Q: The target is a HepT-like domain-containing protein from Alphaproteobacteria, possibly a single domain of it.

Its sequence: MTDARWLEVWDDAERAARHFRNAATLFDEGGFDRPGMDGYRSEMALMHAMQSGHTLLESCLLRILKIFDEEKPAGDSWHADLLARARKTVGARAAILDPEAFKHADETRRFRTVATRSYDDFQLAGAERAIGSARWLAEVFEDLIRDYQARVDPPSDDLDR

The starting minibinder: PDEFLRLLGMPDVPPDDDEDTPLGFLRGTFEFLKKRAREDGYSDEEFAAYFEANGPEFRSYLQ

Computed backbone of the complex, before any changes:
Amino acid sequence: MTDARWLEVWDDAERAARHFRNAATLFDEGGFDRPGMDGYRSEMALMHAMQSGHTLLESCLLRILKIFDEEKPAGDSWHADLLARARKTVGARAAILDPEAFKHADETRRFRTVATRSYDDFQLAGAERAIGSARWLAEVFEDLIRDYQARVDPPSDDLDR
Amino acid sequence: PDEFLRLLGMPDVPPDDDEDTPLGFLRGTFEFLKKRAREDGYSDEEFAAYFEANGPEFRSYLQ
Repeated sequence: MTDARWLEVWDDAERAARHFRNAATLFDEGGFDRPGMDGYRSEMALMHAMQSGHTLLESCLLRILKIFDEEKPAGDSWHADLLARARKTVGARAAILDPEAFKHADETRRFRTVATRSYDDFQLAGAERAIGSARWLAEVFEDLIRDYQARVDPPSDDLDR
Repeated sequence: PDEFLRLLGMPDVPPDDDEDTPLGFLRGTFEFLKKRAREDGYSDEEFAAYFEANGPEFRSYLQ
């Protein structure tokens, strides 16, 4: 049985995947061209699902850093720094993200940054890459985290008591 | 309290400058929707009524 800290990591990962799946579903359902403010509401629902998924992915990574007593990144670029560090081995903490996972997480990070800062530049046609990454993360991220735990904190032949 | 927090039904919550929080993100979305509504010819009063009427959904995004 894994300890409670890893249960919280898995909970974050499951919730991230669920929000990313919701984002992909909202994108496929459309409704963005509905007249009036219902179209705006559909855009808001998509942006929120994408932001929630990415925030929970970041929380998942931060909990892993804390398990290894690694100081969390700080400063204006901490979102990008978190992913860059998660891709690398740092001291005793093995890399969490392989290059493919890093690419998709970085795409959802970039979407979040545009959605929070540059609303005039937001266009649904430009969201397709980020939604592709959300689909990938929704399908893969939970298993990536469970496989990671198995590599860095494998069950021994003695049962945890 | 500012217009966003009042219409959200949270007038007693202090403003939060941190864009990296759910409340901060929702504020950015509010400003985006308000701008789009103006561009499409809705009055500020029409936008405010719409946002307030959907307040429970918007508040649920903070959870």

What does the site look like?

A: It is mostly helical. Target M37, Y40, M44, M47 and Y119 offer nonpolar surface among polar groups such as R41, E43, H48 and Q51. The binder covers it mainly with helices 2 and 3. Every structure and binding effect discussed here is computed rather than measured.

Q: Each round is compared with the reference, the best design so far. How does Y50E in binder helix 3 fare?

A: Predicted affinity is far lower. Y50 packs against target M37 and hydrogen-bonds to its backbone. The variant has no reliable pose, but a charged glutamate probably makes a poor partner for methionine.

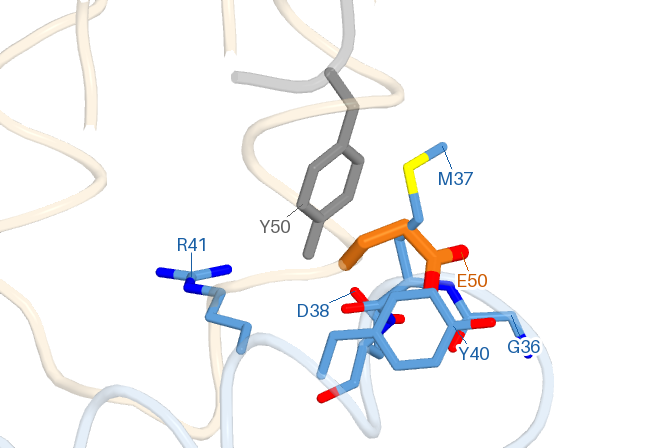
Y50E laid onto the reference pose near target M37 and R41, with the old side chain gray, the new one orange and target residues blue. Dashes in these pictures mark polar contacts in a single prediction; the discussion ignores those that don't recur across predictions.

Q: And F58Y, in the same helix?

A: The predicted effect is negative. F58 rests on target M44. The added hydroxyl may be costly to bury there, though the variant cannot be placed with confidence.

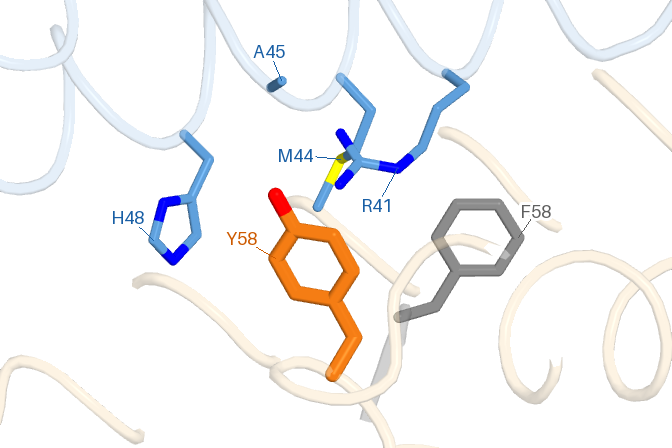
F58Y beside target R41, M44, A45 and H48.

Q: What about R36Y in helix 2?

A: It is computed to be unfavorable. R36 lies against target Y40 and forms a salt bridge with target E43. The new pose is uncertain, but tyrosine cannot supply that positive charge.

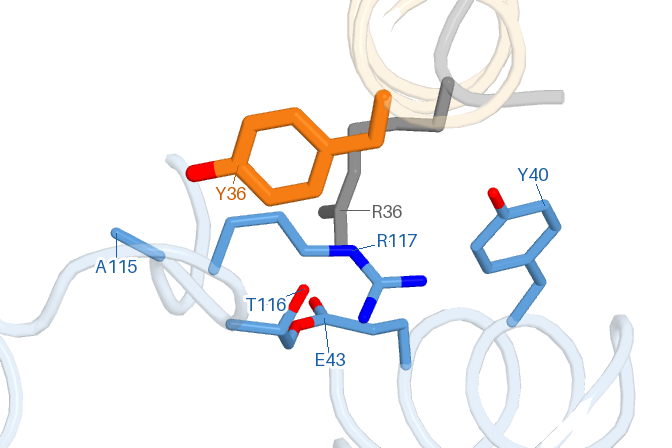
R36Y near target Y40 and E43.

Q: What does F32L do on that helix?

A: It makes the design less likely to bind, by the model. F32 contacts target M47 and Y119. No dependable pose emerges for leucine, which may cover them less well than a ring.

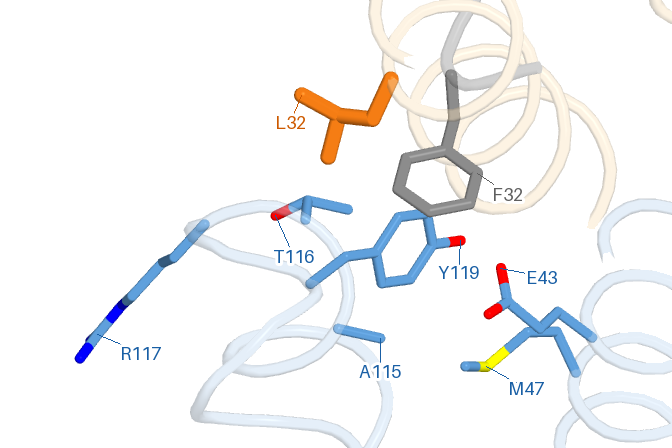
F32L with target M47 and Y119.

Q: And F32I?

A: This mutation is also predicted to be deleterious, again without a trustworthy pose. Both replacements are hydrophobic, so phenylalanine's size or flat shape seems to matter against target M47 and Y119. The start remains the reference.

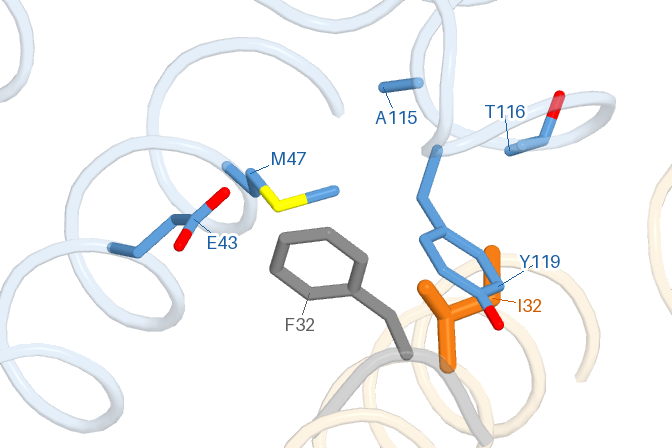
F32I with target M47 and Y119.

Q: How does G28L in helix 2 compare?

A: Predicted affinity is higher, and this becomes the reference. Glycine only grazes target Y119, whereas leucine packs against target T116, plausibly filling a gap while steadying the helix. Binder F25, L26 and T29 gain contacts with target H48, although binder D20 and K35 lose their packing on target H79 and D120, respectively.

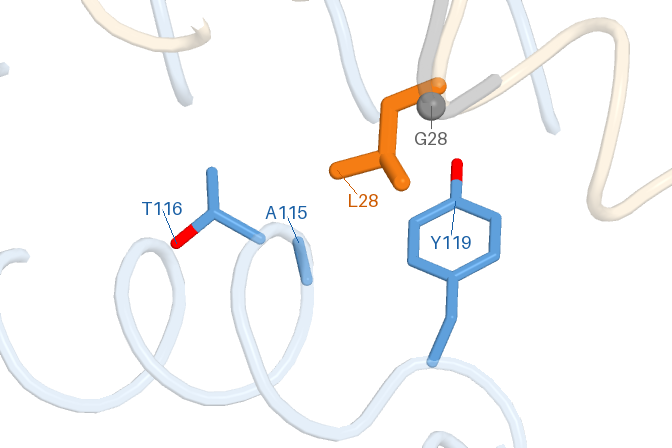
G28L beside target A115, T116 and Y119.

Q: With L28 in place, what about L33Y, further along the helix?

A: The predicted effect is positive, so it is carried forward. Tyrosine keeps leucine's contacts with target Y40 and M44, reaches M47 and E43, and hydrogen-bonds to E43. A ring with a polar tip appears to suit this nonpolar patch edged by an acid.

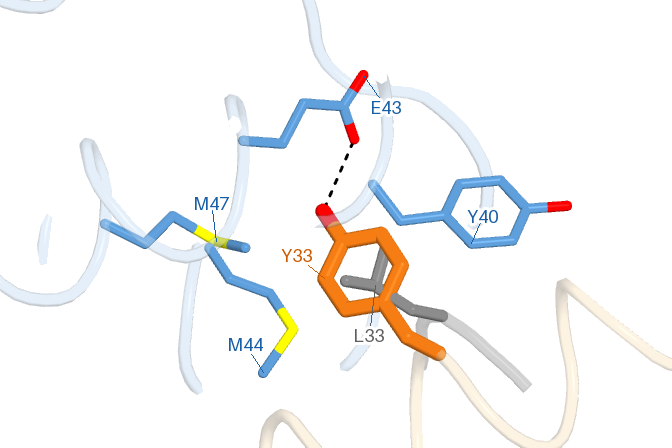
L33Y among target Y40, E43, M44 and M47.

Q: What happens with F51L in helix 3?

A: Predicted affinity is lower. F51 only brushes target M44, and leucine makes no lasting target contact. Binder D20 and F30 actually gain contacts, so the interface does not readily explain the result.

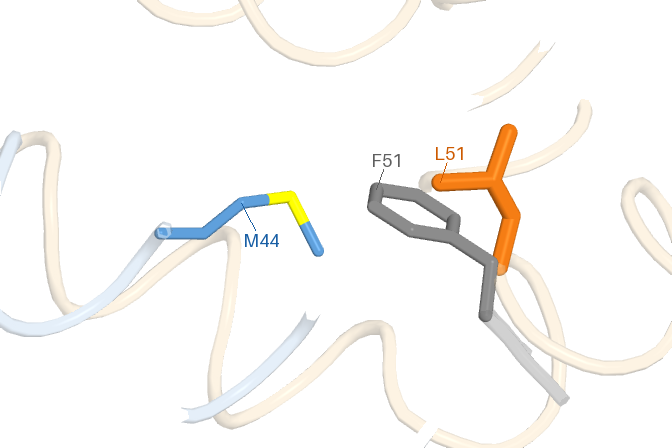
F51L near target M44.

Q: And Y42Q, in the loop between helices 2 and 3?

A: That is computed to be unfavorable. Y42 covers target G36 and M37, while glutamine touches only M37. Binder Y50 also loses its hydrogen bond to the M37 backbone, suggesting that the Y42 ring helps seat this end of the interface.

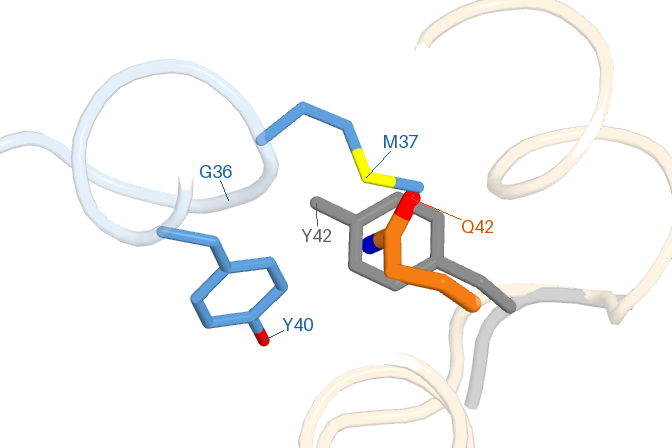
Y42Q beside target G36, M37 and Y40.

Q: How does F25L in helix 2 fare?

A: The design is far less likely to bind, by the model. F25 spans target M47, H48, Q51 and T116, of which leucine retains only Q51. Binder T29 loses its hydrogen bond to target H48, and binder Y61 leaves target M44 as F51 gains it. Leucine seems too small to bridge this surface.

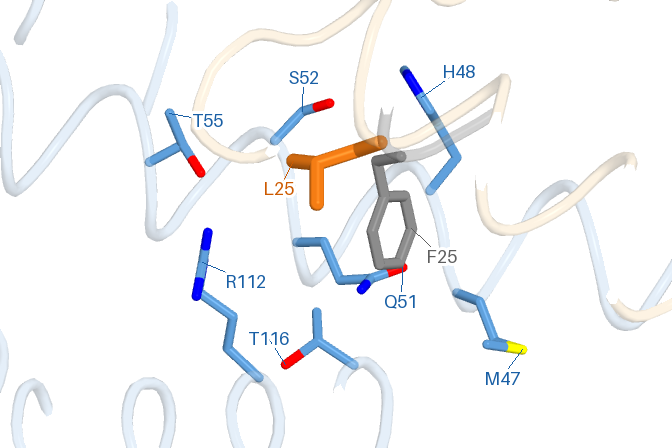
F25L among target M47, H48, Q51 and T116.

Q: What about T29Q, one turn along?

A: It is predicted to be beneficial and joins the reference. Threonine hydrogen-bonds to target H48. Glutamine instead bonds to target Y119 and the backbone of target M44, packing against both, and binder Y33 gains contact with Y119. The longer side chain probably lets its amide link the two target helices.

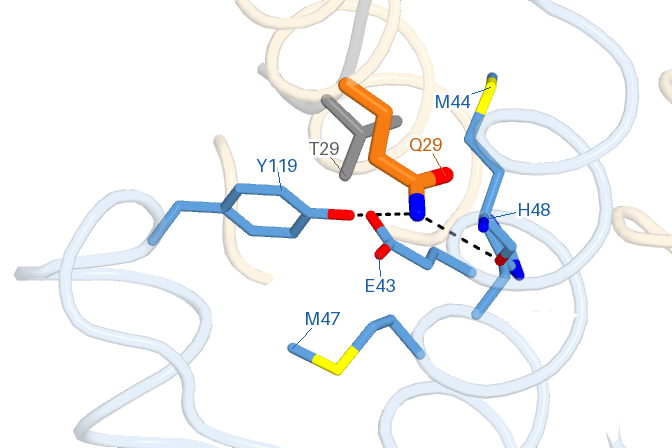
T29Q with target M44, H48 and Y119.

Q: What does Y33L do in this background?

A: The predicted effect is strongly negative. Leucine still touches target Y40 and M44 but gives up target Y119 and the hydrogen bond to E43, while binder F47 loses target M37. This supports the idea that the position needs tyrosine's reach and hydroxyl.

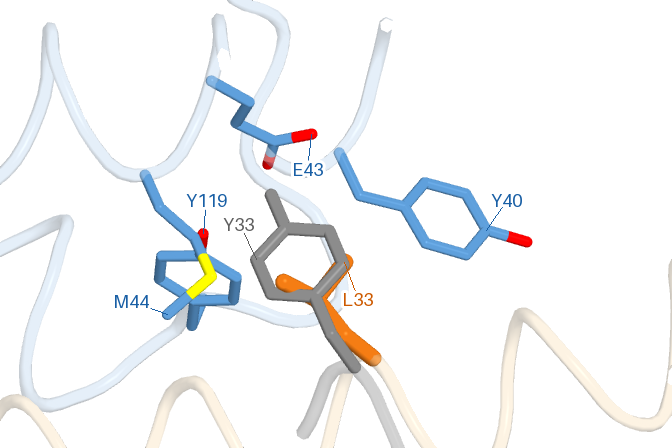
Y33L among target Y40, E43, M44 and Y119.

Q: And P22I, early in helix 2?

A: Predicted affinity is much lower. The P22 backbone hydrogen-bonds to target H48, and the variant has no reliable pose. Proline often favors the start of a helix, so it may set the local geometry in a way isoleucine cannot.

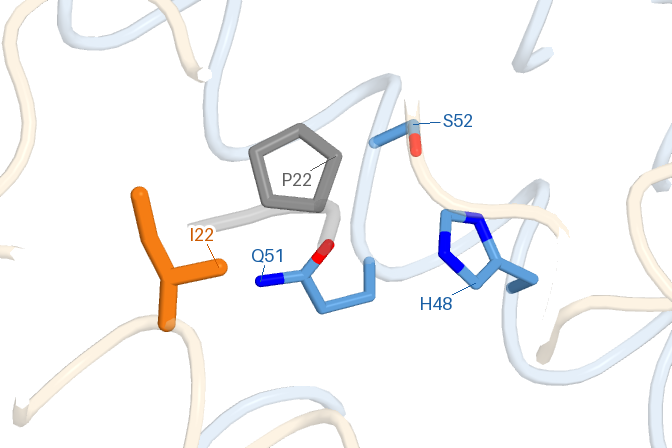
P22I laid onto the reference pose near target H48, Q51 and S52.

Q: How about E19T, in the preceding loop?

A: It is predicted to be about neutral and is not kept. Glutamate only skims target Q51 and T116. Threonine packs against T116 and makes a backbone hydrogen bond to Q51, yet these contacts bring no clear advantage.

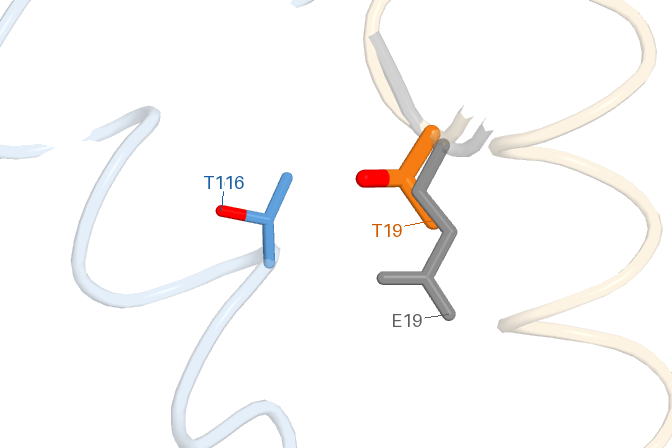
E19T beside target T116.

Q: And E19P?

A: This is computed to be favorable, and the reference takes it up. Proline makes the same contacts with target Q51 and T116 as threonine, so contacts alone do not explain the difference. Its ring may hold the loop in a shape ready for binding.

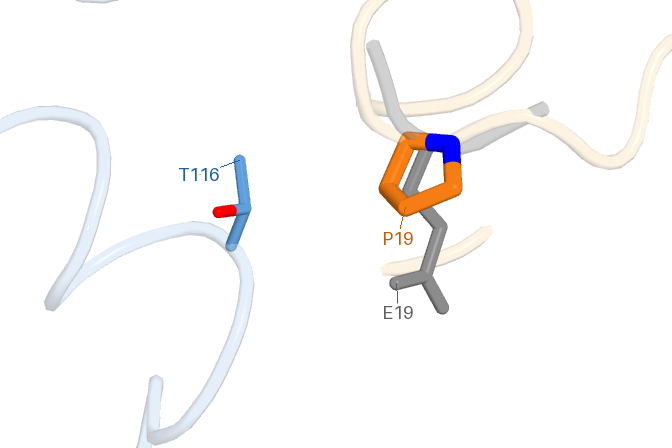
E19P beside target T116.

Q: What comes of L28A in helix 2?

A: It is predicted to be strongly deleterious. L28 now lies against target T116 and Y119, while alanine keeps no steady contact, and binder D20 loses its backbone hydrogen bond to target Q51. Alanine also favors helices, so leucine's value probably lies mainly in its bulk.

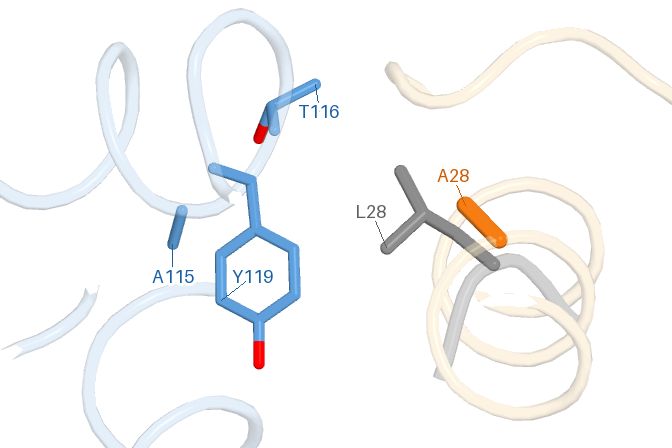
L28A beside target A115, T116 and Y119.

Q: What about D40I, at the end of helix 2?

A: Predicted affinity is essentially unchanged, so D40 stays. Isoleucine trades a hydrogen bond to target Y40 for packing against target G36. Binder R36 loses its backbone bond to Y40, and binder Y42 loses G36. The gain and losses may roughly cancel.

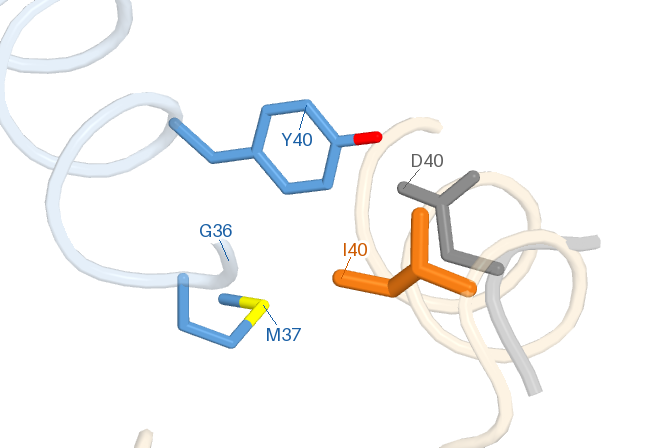
D40I near target G36, M37 and Y40.

Q: And a round with Y50M in helix 3?

A: The predicted effect is negative. Y50 now packs against target M37 and R41 and hydrogen-bonds to D38, R41 and the M37 backbone. Methionine keeps only the M37 packing. New contacts from binder A37, N54 and Y61 apparently cannot make up for that polar network.

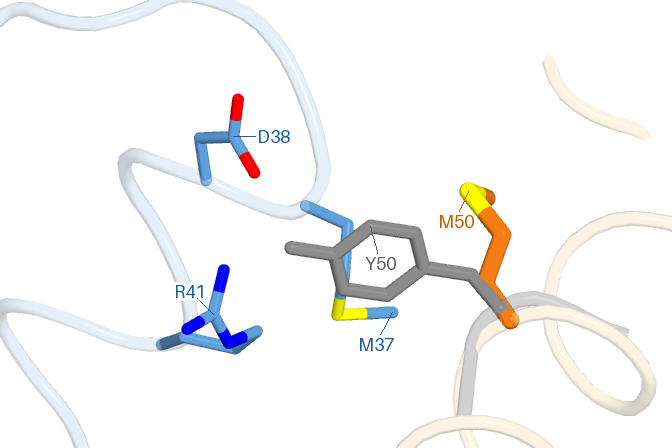
Y50M with target M37, D38 and R41.

Q: Which design ranks highest overall?

A: The one carrying E19P+G28L+T29Q+L33Y. It has a confidently modelled interface and far higher predicted affinity than the start.

Its sequence: PDEFLRLLGMPDVPPDDDPDTPLGFLRLQFEFYKKRAREDGYSDEEFAAYFEANGPEFRSYLQ

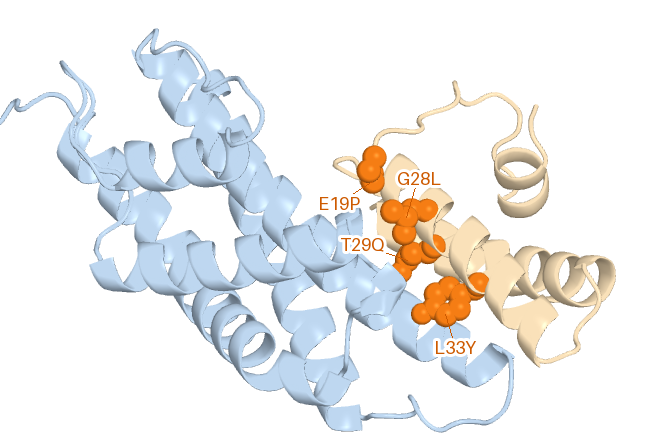
The whole final complex, with the target pale blue, the binder pale orange and the side chains of E19P+G28L+T29Q+L33Y as orange spheres.

Q: So what does this target want from a binder?

A: The predictions favor large side chains along binder helix 2. F25 spreads a ring across target M47, H48 and Q51, L28 supplies bulk against target T116 and Y119, and F32 adds a ring beside Y119. Next to them, they favor residues that both pack and make polar bonds: Q29 toward target Y119 and the M44 backbone, and Y33 and a positive R36 toward target Y40 and E43.

Around target M37, they favor tyrosines at binder positions 42 and 50, and near target M44, phenylalanines at 51 and 58. Prolines are preferred at binder 19 and 22, probably for backbone shape, while position 40 tolerates either aspartate or isoleucine.

The predictions argue against shrinking binder L28, swapping these aromatic rings for aliphatic or polar side chains, replacing R36 with tyrosine, or adding a hydroxyl to F58.